The target was a WD repeat-containing protein from Cyanobacteriota, possibly a single domain of it. Its site was a partly hydrophobic helical surface, bordered by strand residues and charged side chains.

Target sequence: MNNQHYLEQEIVDNDSLKTLIRAVTRSQGDFSLILARCNSRTLQNRIVKQLRKQCPVEIREVSLEQSANTLYTTITKKVGLEQPRALMVSSLESVSALDPLLIATNQVREEFRKFSCPLVLWVTDEVLQRLIRLVPDFESWATSVEFVKPAPKSAHYDKLKSVA

Starting minibinder, 67 residues: MRDYYRTVAVKFLESEFEERFREILREKRGEGYEFVKRYRFEDKDGEAFFYAFFRRYEDRRRRRRRR

The binder lay against the site with three strands. From the first, Tyr5 met the target's Trp141, and Thr7 met Pro136, Asp137 and Ser140. From the second, Tyr39 and Phe41 covered the target's Leu128 and Ile132, while Lys37 formed a salt bridge with Glu139. The third brought Phe49, Tyr51 and Phe53 against the target's helical surface. All structures and outcomes described here were computer predictions, and none was measured.

The first round introduced Glu18→Trp/Arg55→Val. Glu18, in the binder's helix, had no lasting target contact, and Arg55, in the third strand, grazed the target's Ser140. The pair was predicted to diminish binding and was dropped. Trp18 reached the target's Leu160 and Val163, and Val55 still grazed Ser140, so the contacts did not explain the decline.

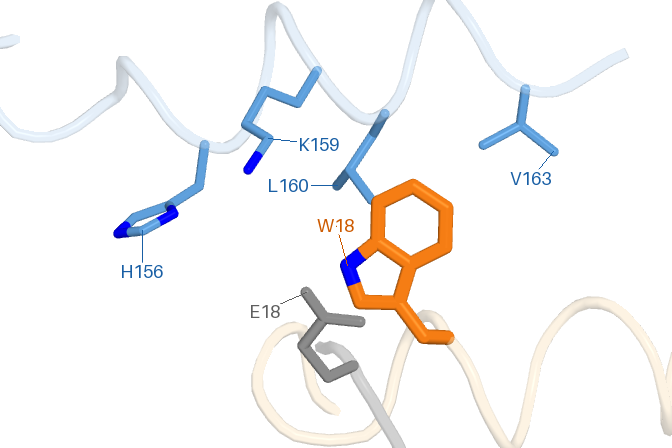
Glu18→Trp near the target's His156, Lys159, Leu160 and Val163, with the old side chain gray, the new one orange and target residues blue. Here and below, any dashes link polar atoms that lie close in one sampled model; the text follows the consensus of the predictions, so the two can differ.

Thr7→Ala came next. The threonine rested on the target's Pro136 and Ser140 and hydrogen-bonded to Asp137 through both backbone and side chain. The mutation was predicted to be tolerated, without benefit, and was not kept. Alanine preserved the Pro136 contact and the backbone bond, while the binder's Phe53 picked up Ser140. The hydroxyl therefore seemed dispensable.

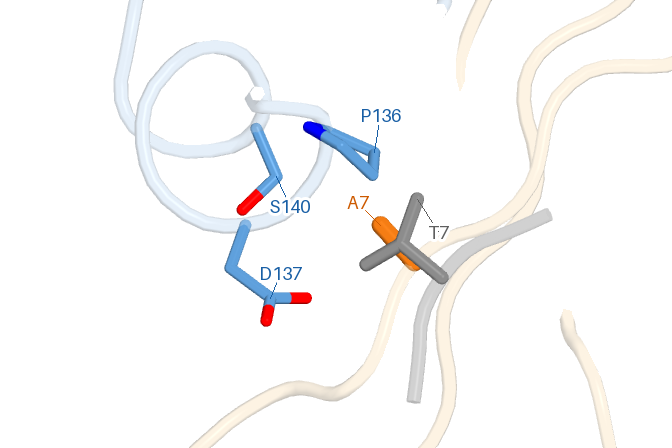
Thr7→Ala beside the target's Pro136, Asp137 and Ser140.

In round three, Phe53→Ile replaced a third-strand ring that lay against the target's Ile132 and Glu139. It was predicted to strengthen binding, and the variant became the parent sequence. Ile53 touched only Ile132, and the binder's Tyr39 lost contact with the target's Ser144. A compact aliphatic group may have suited the hydrophobic Ile132 without crowding the charged Glu139.

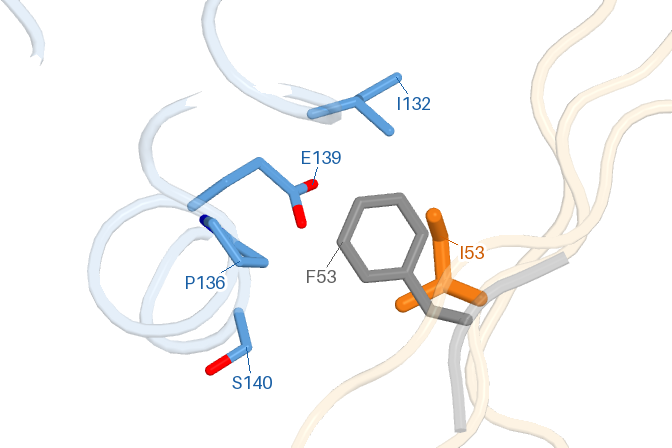
Phe53→Ile among the target's Ile132, Pro136, Glu139 and Ser140.

Arg2→Phe/Tyr51→Ile altered a loop residue with no steady partner and a third-strand tyrosine resting on the target's Ile132. By the model, this variant was about as likely to bind as the parent sequence, which stayed in place. Phe2 found the target's Glu110 and Ile51 held on to Ile132, but the binder's Phe49 left Gln129. The gain and loss may have cancelled.

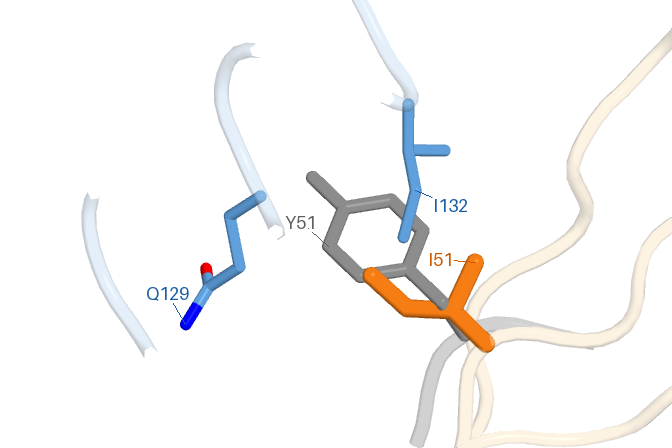
Tyr51→Ile beside the target's Gln129 and Ile132.

Round five brought Ala9→Pro/Arg67→Gln. Ala9, in the first strand, only brushed the target's Ile132, and the terminal Arg67 had no regular contact. Together the mutations were predicted to boost binding, and both were carried forward. Pro9 settled against Ile132, the binder's Tyr51 gained the target's Arg133, and Gln67 remained free. Closer packing by the proline ring was the likelier cause, although it was not tested alone.

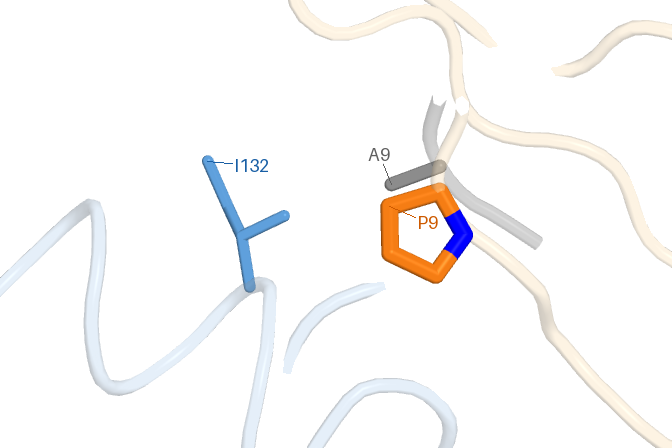
Ala9→Pro next to the target's Ile132.

Tyr5→His/Thr7→Ala then changed the first strand, where Tyr5 packed against and hydrogen-bonded to the target's Asp137 and Trp141, and Thr7 engaged Pro136, Asp137 and Ser140. The combination was predicted to be advantageous and entered the parent sequence. His5 merely skimmed Asp137, while Ala7 retained Pro136 and the backbone bond to Asp137. The binder shifted, and its Tyr39 now touched and hydrogen-bonded to the target's Ser144. Smaller side chains perhaps let the strands seat better. Since Thr7→Ala alone had been neutral in an earlier background, the gain probably involved position 5 or the combination.

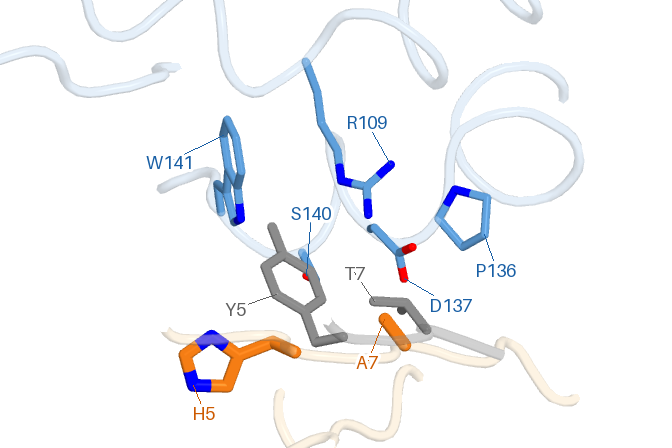
Tyr5→His/Thr7→Ala with the target's Arg109, Pro136, Asp137, Ser140 and Trp141.

Round seven made Arg22→Glu/Asp45→Asn, in the binder's helix and a loop, where neither residue had a steady target contact. Predicted binding was essentially unchanged, and the pair was set aside. The new residues also stayed clear of the target. A salt bridge appeared between the binder's Arg38 and the target's Asp158, apparently to little effect.

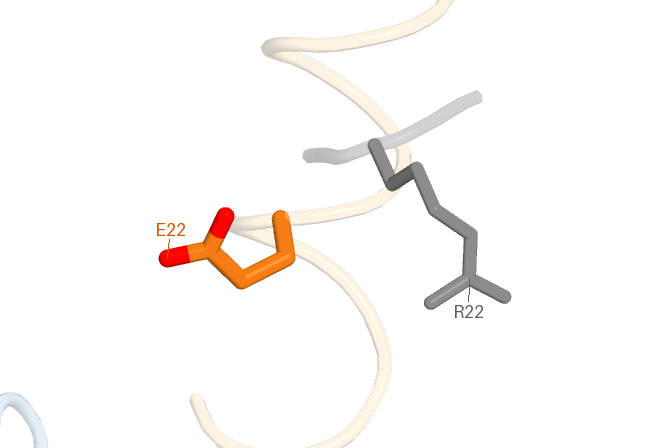
Arg22→Glu, with no target residue near enough to be drawn.

Arg22→Glu was then made alone, reversing the charge of the same unengaged helix residue. It was predicted to be neutral and was not adopted. The bridge from the binder's Arg38 to the target's Asp158 formed again. Salt bridges at the edge of an interface often add little because water competes for both charges, which may have applied here.

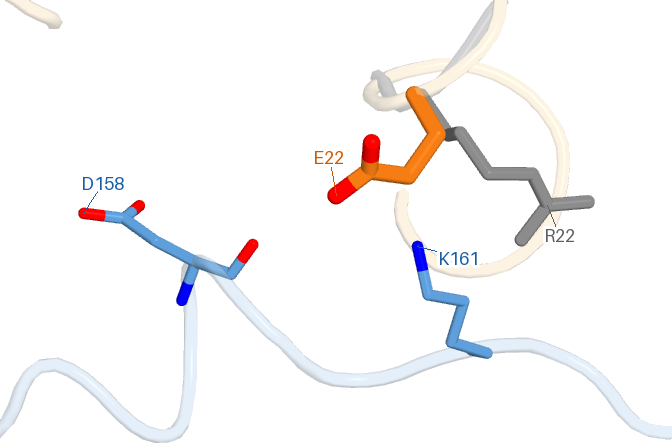
Arg22→Glu near the target's Asp158 and Lys161, with the old binder laid onto the new pose.

Phe54→Leu, in round nine, changed a third-strand residue that made no sustained contact with the target. By the model, the variant was less likely to bind, so phenylalanine stayed. Leu54 had no target partner either, and the only addition was the binder's His5 against the target's Trp141. The contacts offered no explanation, though the ring may have supported the binder's own fold.

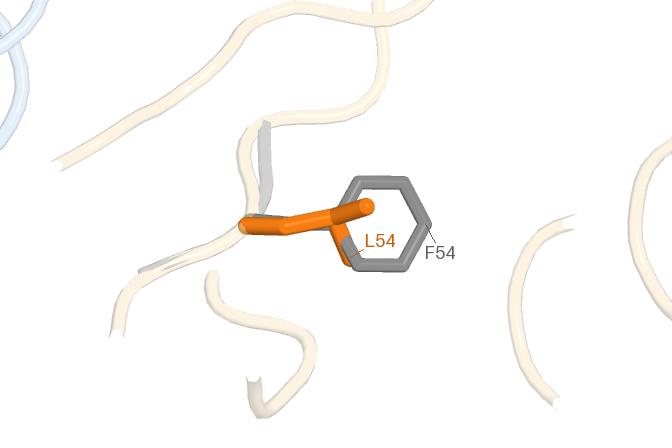
Phe54→Leu, with no target residue close enough to show.

Round ten tried Ala7→Tyr/Arg55→Thr. Ala7 lay on the target's Pro136 with its backbone bonded to Asp137, and Arg55 by now hydrogen-bonded to the backbone of Ser140. The pair was predicted to be severely damaging and was rejected. In a shifted pose, Tyr7 touched Ser140 but had lost both former partners, Thr55 had no stable contact, and the binder's Ile53 came off the target's Ile132. The bulky ring plausibly displaced the first strand, but its effect could not be separated from the loss of the arginine.

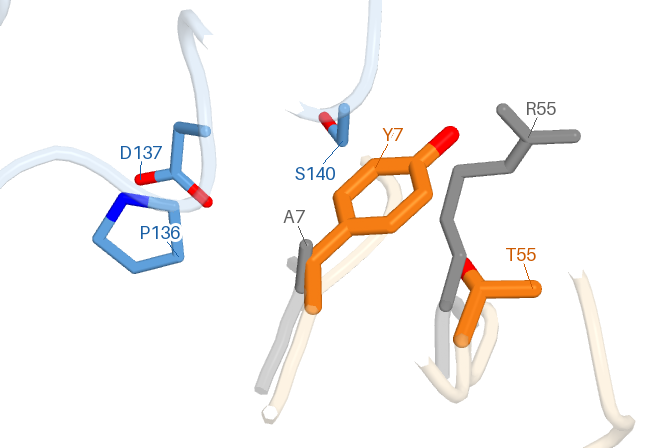
Ala7→Tyr/Arg55→Thr by the target's Pro136, Asp137 and Ser140.

Ala7→Ile/Phe41→Leu changed the same alanine along with a second-strand ring that spanned the target's Arg37, Asp125, Leu128, Gln129 and Ile132. These mutations were predicted to weaken binding greatly, and neither was kept. Ile7 touched Pro136 and Ser140 but lacked the backbone bond to Asp137, and Leu41 fell short of Arg37 and Ile132. As the binder moved, its Tyr39 left Ser144 and its Ile53 left Ile132. New contacts from its Glu42 and Tyr51, to the target's Asp125 and Gln129 respectively, did not compensate. Too much bulk at position 7, too little at 41, or both could have been responsible.

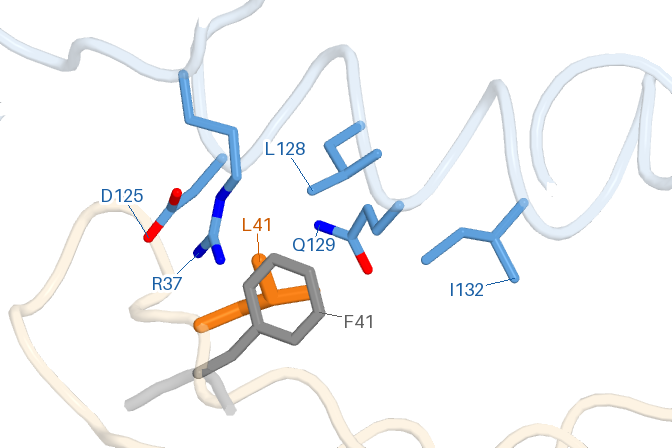
Phe41→Leu among the target's Arg37, Asp125, Leu128, Gln129 and Ile132.

In round twelve, Phe35→Tyr/Asp45→Asn altered second-strand and loop residues that lacked steady target partners. The pair was predicted to be tolerated but no better, and the parent sequence stood. Tyr35 and the binder's Phe21 met the target's Lys161, while the binder's Glu14 and His5 hydrogen-bonded to the target's Tyr157 and Ser140, respectively. Most of these additions involved the target's C-terminal stretch, which seemed to offer little.

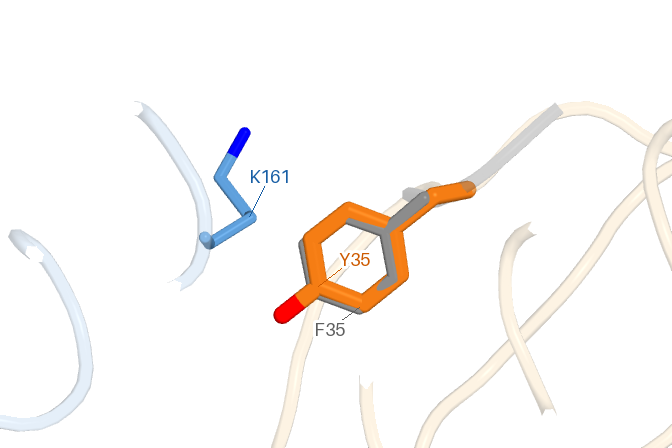
Phe35→Tyr beside the target's Lys161, with the old binder superimposed on the new pose.

Glu42→Arg reversed a second-strand charge that had no persistent contact with the target. The model found binding about equally likely, and glutamate was retained. Arg42 found no partner, but the pose shifted. The binder's His5 hydrogen-bonded to the target's Trp141, while its Tyr39 and Phe49 left Ser144 and Gln129, in what may have been an even trade.

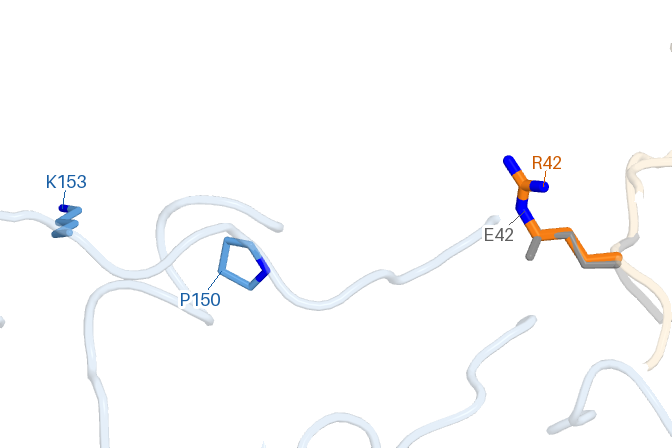
Glu42→Arg near the target's Pro150 and Lys153.

Round fourteen made Arg38→Lys/Arg61→Glu, in the second strand and a loop. Neither arginine consistently touched the target in the parent sequence. The mutations were predicted neither to boost nor to diminish binding and were left behind. Lys38 brushed the target's Leu160 and Glu61 stayed free, suggesting that both positions were peripheral.

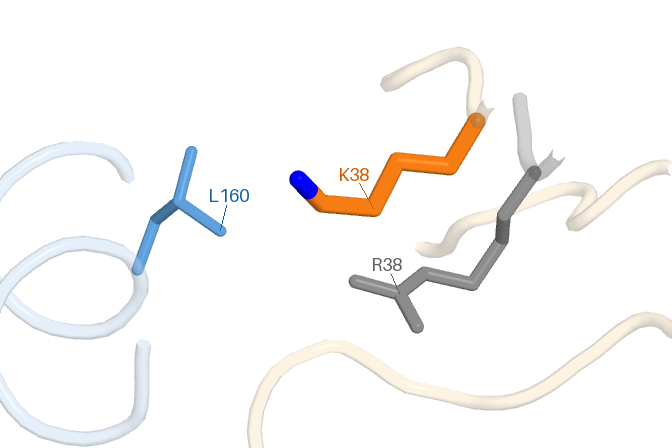
Arg38→Lys next to the target's Leu160.

Ile53→His put a polar ring in place of the third-strand side chain resting on the target's Ile132. It was predicted to weaken binding, and isoleucine remained. His53 gave up Ile132, lay against the target's Pro136 and Ser140, and hydrogen-bonded to Glu139 and the Pro136 backbone. The binder's His5 also bonded to Ser140. These polar bonds probably failed to repay the lost hydrophobic contact and the cost of shedding water.

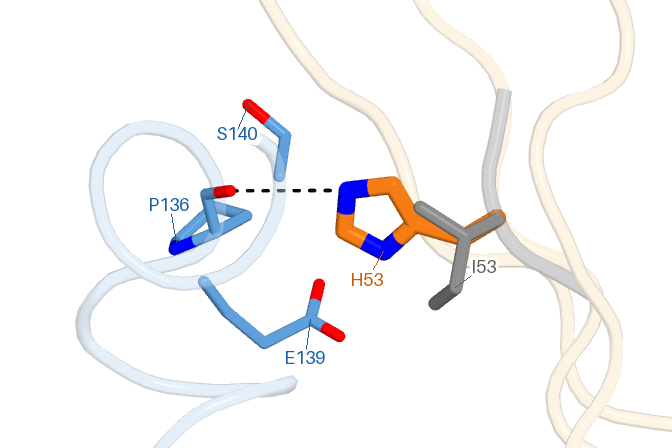
Ile53→His with the target's Pro136, Glu139 and Ser140, the old binder overlaid on the new pose.

His5→Gln exchanged a first-strand residue that only skimmed the target's Asp137. It was predicted to be tolerated, with no advantage, and was not taken up. Gln5 lightly touched Asp137 and Trp141, and a shift in pose separated the binder's Tyr39 from the target's Ser144. Neither the histidine ring nor that hydrogen bond appeared essential.

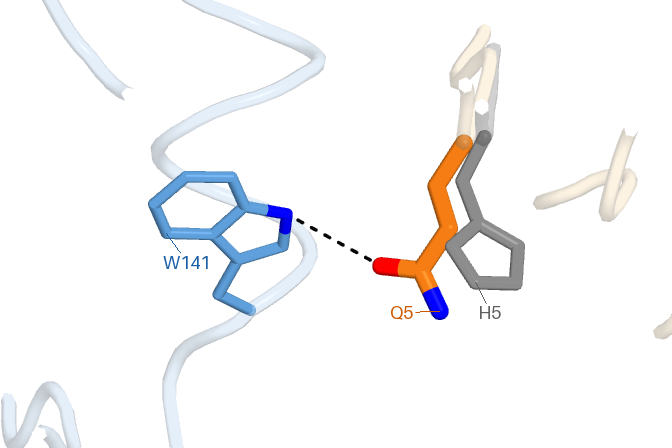
His5→Gln beside the target's Trp141.

The best design was thus the one from round six, carrying Tyr5→His/Thr7→Ala/Ala9→Pro/Phe53→Ile/Arg67→Gln. By the model it was far more likely to bind than the starting design, and its interface was predicted with confidence.

Final sequence: MRDYHRAVPVKFLESEFEERFREILREKRGEGYEFVKRYRFEDKDGEAFFYAIFRRYEDRRRRRRRQ

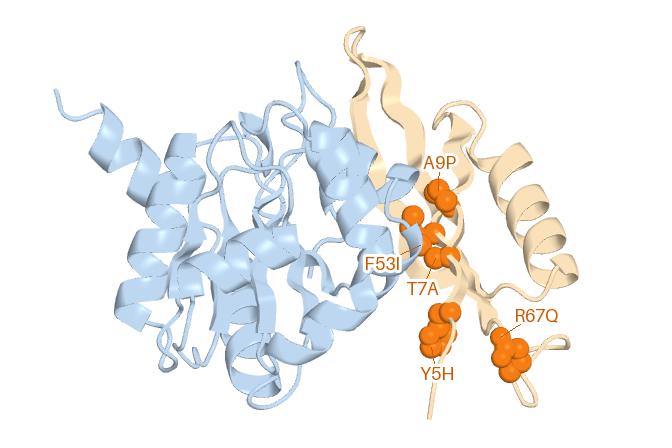
The final complex, with the target pale blue, the binder pale orange and side chains that differ from the start as orange spheres.

The predictions favored a binder that surrounded the target's Ile132 with hydrophobic surface, supplied by Pro9, Tyr39, Phe41, Tyr51 and Ile53, with Tyr39 and Phe41 also covering Leu128. Polar contacts framed this patch: the binder's Lys37 and Tyr39 engaged the target's Glu139, Arg40 made a backbone bond to the target's Arg37, and Arg55 reached the backbone of Ser140. Binder positions 37, 39 and 40 were never varied, so their roles rested on the modelled contacts alone.

Binder position 53 did best with a compact aliphatic side chain, position 7 with a small one that preserved the backbone bond to the target's Asp137, and position 5 accepted a modest polar one. The predictions argued against a ring at 53 and against trading Phe54 for leucine. On the evidence of paired mutations, they also disfavored bulk at 7 and the loss of Phe41 or Arg55. Extra contacts with the target's C-terminal stretch brought no predicted gain.